# Fitting an antibody to a Bacillus DUF4183 protein

This site on a DUF4183 domain-containing protein from Bacillus poses a mixed chemical problem: exposed backbone and small polar side chains need hydrogen-bond partners, while hydrophobic patches beside them need covering. The binder is an antibody Fv. All structures and binding outcomes here are computed, not measured.

Target sequence: MALQLMKLALRVTPDVTVEPVSTKYFYVAPTDLDVAASPFAIDAGAFFNDSGNAVTLLDIPANSYVNLSINGVPQMNGMFSYLAGAAGTGNVTINLQPSDTPILAGTPIVLEPV

Starting design: VH: QVQLVQSGAEVKKPGASVKVSCKASGYTFTHYAIHWVRQAPGQGLEWMGYIYADDGDTKYHQNFKDRVTMTRDTSISTAYMELSRLRSDDTAVYYCARLRDPPGIKSEFYYWGQGTTVTVSS VL: DIVMSQSPSSLSASVGDRVTITCKSSQSLSDNYGTNNFLAWYQQKPGKSPKLLIYWASYLQSGVPDRFSGSGSGTDFTLTISSLQPEDFATYYCQQFSNGYTFGQGTKLEIK

Predicted structure:
Amino acid sequence: MALQLMKLALRVTPDVTVEPVSTKYFYVAPTDLDVAASPFAIDAGAFFNDSGNAVTLLDIPANSYVNLSINGVPQMNGMFSYLAGAAGTGNVTINLQPSDTPILAGTPIVLEPV
Amino acid sequence: QVQLVQSGAEVKKPGASVKVSCKASGYTFTHYAIHWVRQAPGQGLEWMGYIYADDGDTKYHQNFKDRVTMTRDTSISTAYMELSRLRSDDTAVYYCARLRDPPGIKSEFYYWGQGTTVTVSS
Amino acid sequence: DIVMSQSPSSLSASVGDRVTITCKSSQSLSDNYGTNNFLAWYQQKPGKSPKLLIYWASYLQSGVPDRFSGSGSGTDFTLTISSLQPEDFATYYCQQFSNGYTFGQGTKLEIK
Repeated sequence: MALQLMKLALRVTPDVTVEPVSTKYFYVAPTDLDVAASPFAIDAGAFFNDSGNAVTLLDIPANSYVNLSINGVPQMNGMFSYLAGAAGTGNVTINLQPSDTPILAGTPIVLEPV
Repeated sequence: QVQLVQSGAEVKKPGASVKVSCKASGYTFTHYAIHWVRQAPGQGLEWMGYIYADDGDTKYHQNFKDRVTMTRDTSISTAYMELSRLRSDDTAVYYCARLRDPPGIKSEFYYWGQGTTVTVSS
Repeated sequence: DIVMSQSPSSLSASVGDRVTITCKSSQSLSDNYGTNNFLAWYQQKPGKSPKLLIYWASYLQSGVPDRFSGSGSGTDFTLTISSLQPEDFATYYCQQFSNGYTFGQGTKLEIK
């Protein structure tokens, strides 16, 4: 897996802030993700952290608020769901609506528990 | 237009090895994994493992990890499954298959090869 | 591994019958909200590779007749054929893709 996600993580979003407890999980769409193939369940092990290292655990505390952004655009809660856990168990599932445009290859998808 | 075309039937003796090929077309081979699933005569389907075509990373089911090797050749868009130390209960049809979605995304097997019959008999 | 148990193992039915096949998993196949269920159904005819019928428990695959439907959540799932046709005599498999990949043992549907 390439470290291209690391460049996107540092760009414009809260990564320029000095937030010592912020944890972000990054996935880059390897191909176009079209409405016809929705939902998309991204496994926990497919994410990278802020340091560009592969993630073994989606650590989502029970009381946290969870933000998902696609290409830097925050998504409404009905657009995604999640399950905390290790690779193979944890996931983030994106439910595209019929009117949505595809998620193009190379698009960063960022999960941020806060 | 996605096609997975497998090598022909094999007859082997116990203790031998078999190597089945799966040639992919109709998509960018390096963007997806190739999975292997087998089916013994009159039995159900058993997932064996996968190989990611891009980097060659593999995951094997525990039942096969000591005897299976999966490889690929990106120059000819072909994946291989080799099963060693064959036993009579390895007689089965071996399928290659691809998920609908790229690696990292959980999905179902949408694209299947035609199957390769491997018969292990003395 | 998540164990998938199908019922019945075999079934005899006539053209026009309504047929129901059930599938139970040893662990929940639902996400946190219960809206997404990691289950697929396949049809397999003798000498052929499996064909996808239903994915995400209830989504009908393109090109599959609408007499096929899937339902259920959590650990209990059902495939229904509303009016059986001659071409529907086959073996049916459920399969989870929540954690790894495991198949039910199959349900053979035969003509009565």

Numbering runs sequentially along each chain, not by an antibody scheme. Each trial alters the working design, the best so far, and is compared with it.

## Trial 1: heavy-chain His31 to Gly

Q: Heavy-chain His31, in CDR-H1, rests against target Thr31. What does removing its side chain do?

A: Predicted binding is about the same, so the working design stays. Gly31 makes no steady contact, and heavy-chain Tyr32 also leaves target Thr31, suggesting that this patch contributes little.

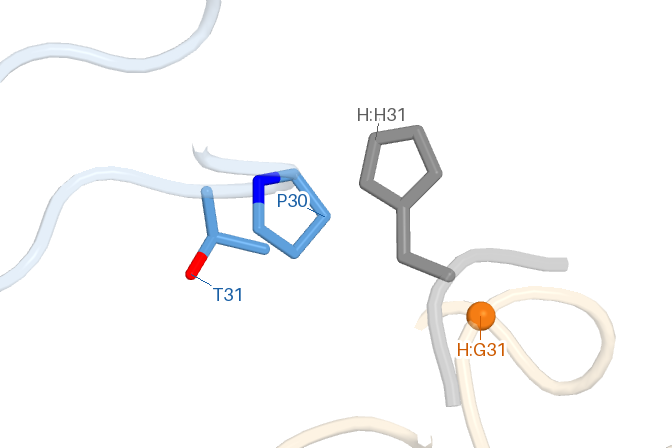
Heavy-chain His31 to Gly near target Pro30 and Thr31, with the old side chain gray, the new orange and the target blue. These views use one predicted model apiece and draw its polar contacts as dashes; the text counts only contacts that most of the models share.

## Trial 2: light-chain Asp31 to His and Asn32 to Trp

Q: In CDR-L1, Asp31 hydrogen-bonds to target Ser81, and Asn32 to the backbone of target Tyr82. How do two rings fare here?

A: The pair is predicted to impair binding greatly and is dropped. No reliable pose emerges, so the new contacts are unknown. The rings may disrupt closely spaced hydrogen bonds.

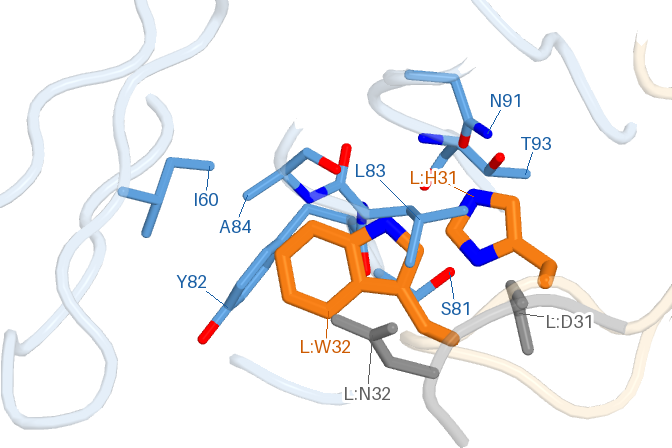
Light-chain Asp31 to His and Asn32 to Trp, overlaid on the earlier pose near target Ser81, Tyr82 and Leu83.

## Trial 3: heavy-chain Ile105 to Leu and Lys106 to Ile; light-chain Ser98 to Leu and Asn99 to Ser

Q: In CDR-H3, Ile105 touches target Tyr27, Leu33, Phe40 and Ile42, while Lys106 forms a salt bridge with target Asp43. Both CDR-L3 residues graze target Gly88. What follows?

A: The set is predicted to improve binding and is kept. Leu105 retains most of the hydrophobic patch. Ile106 loses the salt bridge but keeps a backbone bond to target Ala41 and lies against Ala41, Asp43 and Asn91. Leu98 reaches target Leu83, and Ser99 bonds to the target's Gly88 backbone. Better packing may outweigh the lost charge pair, though no single change can be credited.

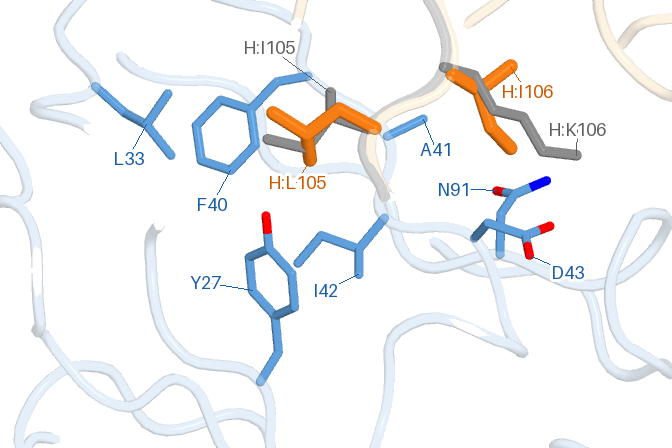
Heavy-chain Ile105 to Leu and Lys106 to Ile among target Tyr27, Ala41, Ile42 and Asp43.

## Trial 4: light-chain Tyr33 to Trp

Q: Tyr33, in CDR-L1, leans on target Ser81. Does a larger ring matter?

A: Modelled binding hardly shifts, and Tyr stays. Trp adds contact with target Asn77 and a hydrogen bond to the Phe80 backbone, gains that leave the flat result unexplained.

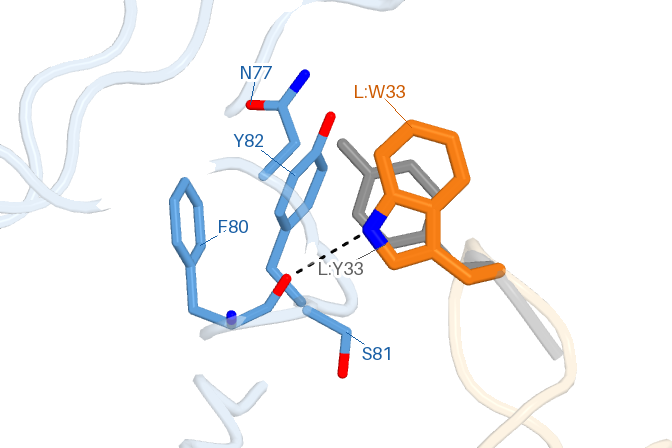
Light-chain Tyr33 to Trp beside target Asn77, Phe80 and Ser81.

## Trial 5: heavy-chain Gly104 to Arg; light-chain Asp31 to Ala

Q: Gly104 pairs backbone to backbone with target Asp43, while Asp31 bonds to target Ser81 and touches Leu83. What if one grows and the other shrinks?

A: This is predicted to impair binding and is discarded. Arg104 keeps the backbone bond and reaches target Ala46, but Ala31 touches only target Leu83. The lost hydrogen bond is a plausible cause, although Arg may contribute.

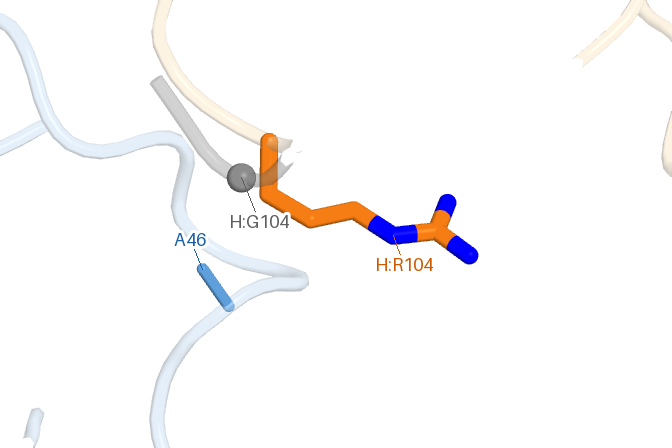
Heavy-chain Gly104 to Arg near target Ala46.

## Trial 6: heavy-chain Ile106 to Trp

Q: Ile106 sits against target Ala41, Asp43 and Asn91. How does the largest side chain compare?

A: Trp is predicted to impair binding sharply, so Ile remains. The ring spreads over target Gly88 through Gly90 and hydrogen-bonds to Asp43, but light-chain Leu98 loses its packing and Ser99 its hydrogen bond. The extra bulk probably displaces CDR-L3.

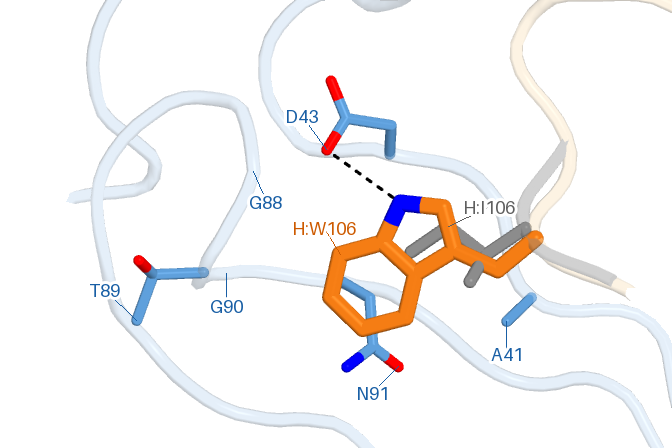
Heavy-chain Ile106 to Trp with target Asp43, Gly88 and Asn91.

## Trial 7: light-chain Tyr59 to Lys

Q: Tyr59, in CDR-L2, lies on target Pro39. What comes of swapping the ring for a flexible amine?

A: The change is predicted to improve binding and enters the working design. Lys hydrogen-bonds to the backbone of target Ala36 and Ser38. This loop's carbonyls may suit an amine well enough to offset lost contacts, including some from light-chain Trp56.

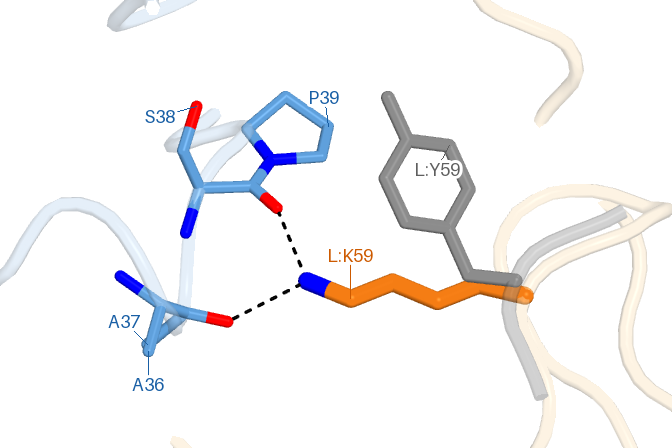
Light-chain Tyr59 to Lys beside target Ala36, Ser38 and Pro39.

## Trial 8: light-chain Asn32 to Gln

Q: Asn32 bonds to both backbone and side chain of target Tyr82. What does one more methylene do?

A: It leaves predicted binding much as it was, and Asn stays. Gln keeps a bond to the target's Tyr82 backbone and touches Ser81. New contacts from CDR-H3 may balance the lost bonds.

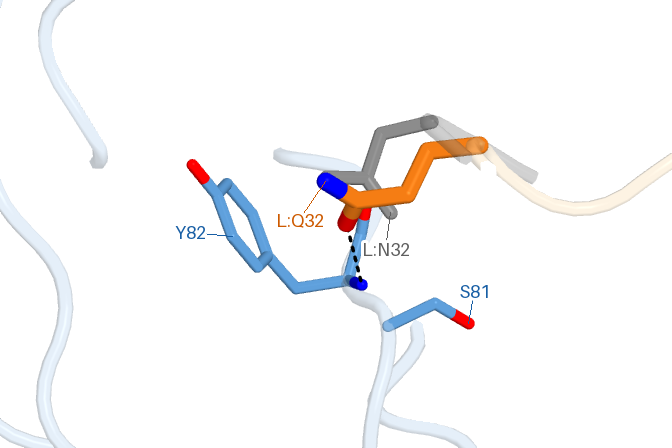
Light-chain Asn32 to Gln against target Ser81 and Tyr82.

## Trial 9: light-chain Phe38 to Val

Q: Phe38, in CDR-L1, covers target Ala41 and Asn91. How does a smaller hydrophobic residue fare?

A: Val is predicted to impair binding severely and is rejected. It has no lasting target contact, probably because it is too short to fill the ring's space.

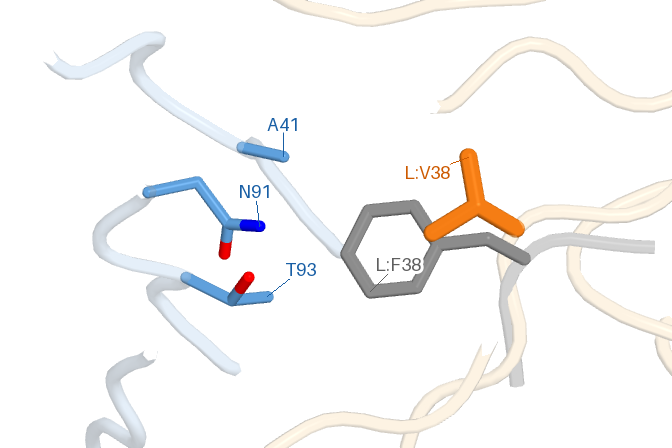
Light-chain Phe38 to Val near target Ala41 and Asn91.

## Trial 10: heavy-chain Asp101 to Gln; light-chain Tyr33 to Lys

Q: Asp101, in CDR-H3, now has no steady contact, and Tyr33 touches target Ser81. What is the effect of a more positive pair?

A: Together they are predicted to improve binding, and both are carried forward. Gln101 bonds to the target's Ala37 backbone and rests on Phe40. Lys33 bonds to target Asn77 and the backbones of Asn77 and Phe80. Either or both may help by reaching exposed carbonyls.

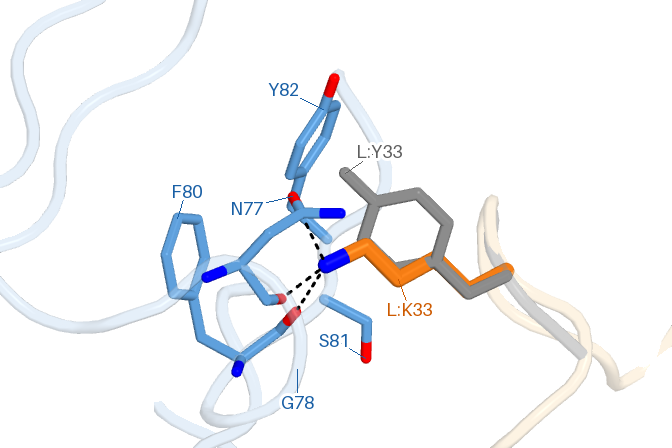
Light-chain Tyr33 to Lys with target Asn77, Phe80 and Ser81.

## Trial 11: light-chain Asn32 to Met, Phe38 to Tyr, Lys59 to Tyr and Ser99 to Asp

Q: Asn32, Lys59 and Ser99 bond to the target backbone at Tyr82, Ser38 and Gly88 respectively, and Phe38 covers target Ala41 and Asn91. How do the replacements compare?

A: They are predicted to impair binding heavily, and none is kept. Those backbone bonds vanish, while Tyr38 trades packing for hydrogen bonds to target Asn91 and Thr93. The losses probably add up.

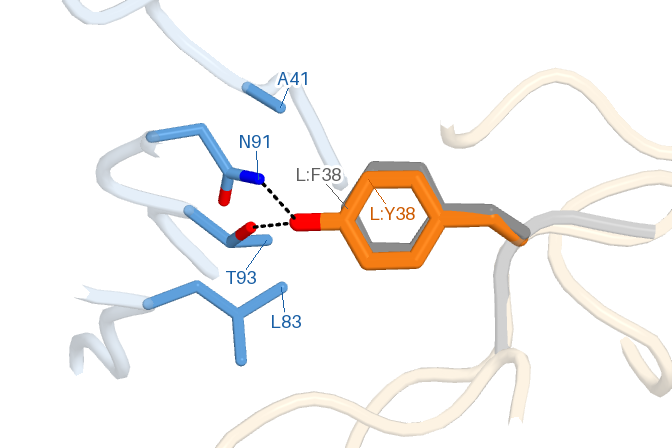
Light-chain Phe38 to Tyr near target Ala41, Asn91 and Thr93.

## Trial 12: heavy-chain Leu105 to Val; light-chain Lys59 to Arg, Leu98 to Ala and Ser99 to Asn

Q: Leu105 now touches target Phe40 and Ile42, and Leu98 target Leu83. Lys59 and Ser99 hold the target backbone. What happens when the leucines shrink and the polar residues grow?

A: The combination is predicted to impair binding greatly and is set aside. Arg59 preserves its backbone bond, but Asn99 does not. Val105 loses target Ile42 and Ala98 loses target Leu83, so poorer hydrophobic coverage is a likely factor.

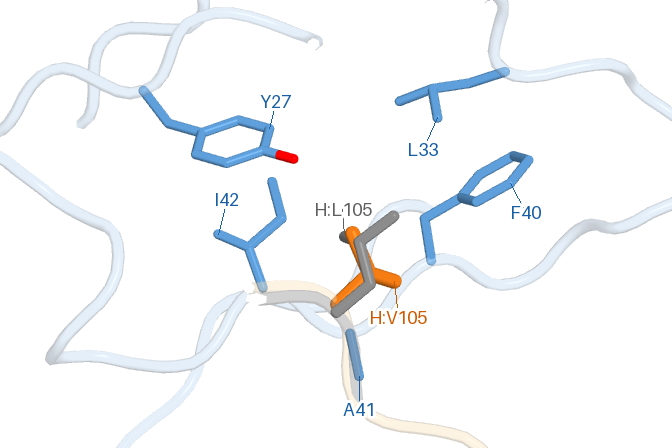
Heavy-chain Leu105 to Val beside target Phe40, Ala41 and Ile42.

## Trial 13: heavy-chain Leu105 to Ile; light-chain Lys33 to Ser, Thr35 to Trp and Lys59 to Gln

Q: Leu105 meets target Phe40 and Ile42, both lysines bond to the target backbone, and Thr35 grazes target Asn95. What do these changes bring?

A: They are predicted to impair binding, and the working design stands. Ser33 and Gln59 only skim the target, Trp35 finds no stable partner, and Ile105 keeps just target Phe40. Losing the lysines' hydrogen bonds may explain part of the decline.

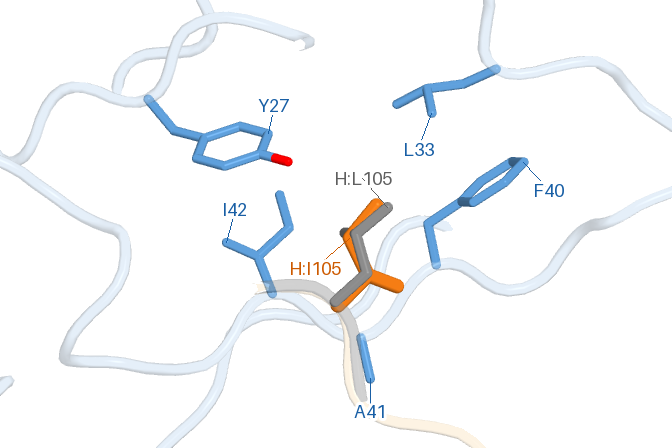
Heavy-chain Leu105 to Ile near target Phe40 and Ile42.

## Trial 14: heavy-chain Leu105 to Val; light-chain Lys33 to Arg, Lys59 to Tyr and Ser99 to Asp

Q: Leu105 contacts target Phe40 and Ile42, while the light-chain trio bonds to target Asn77, Phe80, Ser38 and Gly88. How does this combination fare?

A: It is predicted to impair binding strongly and is dropped. Of those bonds, only one from Arg33 to the target's Asn77 backbone survives, and Val105 misses target Ile42. Asp99 may be a poor match because its carboxylate cannot donate to a carbonyl.

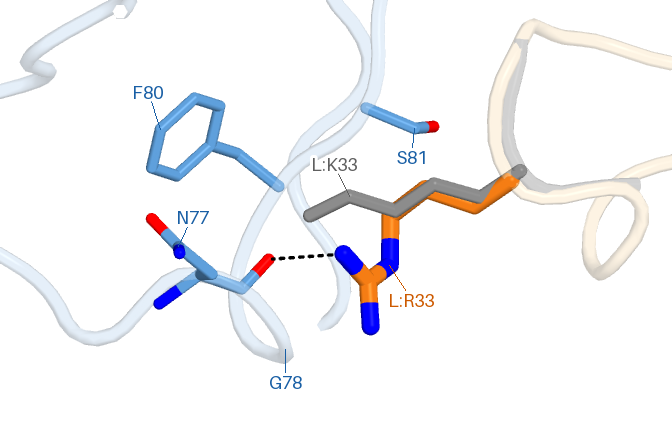
Light-chain Lys33 to Arg beside target Asn77, Phe80 and Ser81.

## Trial 15: heavy-chain Gln101 to Arg and Leu105 to Trp; light-chain Asp31 to Tyr and Leu98 to Gln

Q: Gln101 and Leu105 share target Phe40, Asp31 bonds to target Ser81, and Leu98 touches target Leu83. What do longer side chains do?

A: The set is predicted to impair binding by a wide margin and is not kept. Arg101 holds target Ala37, and Trp105 reaches target Pro30 and Leu33. However, Tyr31 loses target Ser81, Gln98 loses target Leu83, and light-chain Asn32 and Lys33 shed backbone bonds. Added bulk may unseat CDR-L1.

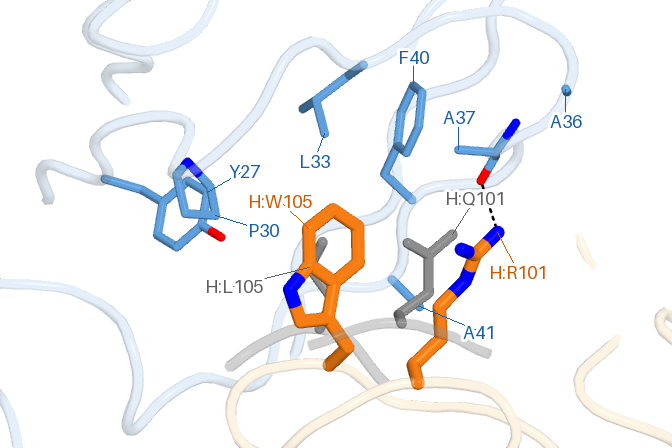
Heavy-chain Gln101 to Arg and Leu105 to Trp among target Pro30, Leu33, Ala37 and Phe40.

## Trial 16: heavy-chain Gly104 to Ala and Leu105 to Tyr; light-chain Ser30 to Thr and Lys59 to Phe

Q: Gly104 and Lys59 bond to the target backbone, Leu105 meets target Phe40 and Ile42, and Ser30 brushes target Leu83. What does more nonpolar surface do?

A: Predicted binding is roughly level, so the working design is retained. Ala104 keeps its bond, Thr30 remains marginal, and Tyr105 hydrogen-bonds to target Tyr27 while covering more of the hydrophobic patch. That may offset Phe59 exchanging a hydrogen bond for contact with target Pro39.

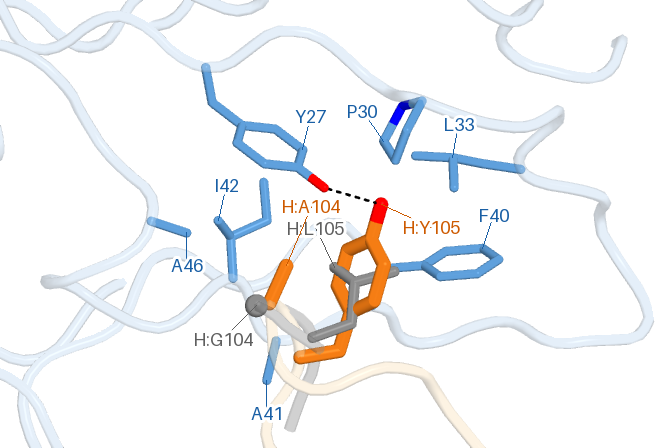
Heavy-chain Gly104 to Ala and Leu105 to Tyr among target Tyr27, Leu33, Phe40 and Ile42.

## The final design and what the target wants

The best design comes from trial 10 and is predicted to bind far better than the start. It carries heavy-chain Asp101 to Gln, Ile105 to Leu and Lys106 to Ile, with light-chain Tyr33 to Lys, Tyr59 to Lys, Ser98 to Leu and Asn99 to Ser.

Final design: VH: QVQLVQSGAEVKKPGASVKVSCKASGYTFTHYAIHWVRQAPGQGLEWMGYIYADDGDTKYHQNFKDRVTMTRDTSISTAYMELSRLRSDDTAVYYCARLRQPPGLISEFYYWGQGTTVTVSS VL: DIVMSQSPSSLSASVGDRVTITCKSSQSLSDNKGTNNFLAWYQQKPGKSPKLLIYWASKLQSGVPDRFSGSGSGTDFTLTISSLQPEDFATYYCQQFLSGYTFGQGTKLEIK

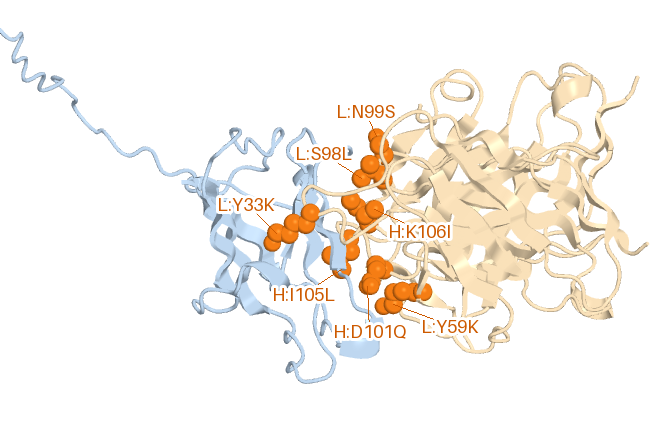
The final complex, with the target pale blue, the binder pale orange and changed side chains as orange spheres.

The predictions favor well-sized hydrophobic residues: heavy-chain Leu105 on target Phe40 and Ile42, heavy-chain Ile106 and light-chain Phe38 on target Ala41 and Asn91, and light-chain Leu98 on target Leu83. The backbone at heavy-chain 104 and 106 pairs with a target strand.

Around these, they favor hydrogen-bond donors that reach the target backbone: heavy-chain Gln101 and light-chain Asn32, Lys33, Lys59 and Ser99. Light-chain Asp31 holds target Ser81, and every set replacing it fares worse. Among the retained changes, only Lys59 shows its benefit alone.

The predictions most clearly disfavor Trp at heavy-chain 106 and Val at light-chain 38. Combined changes also argue against shortening the leucines or removing several donors at once. Extra contacts are no guarantee of better predicted binding, especially when neighboring loops lose theirs.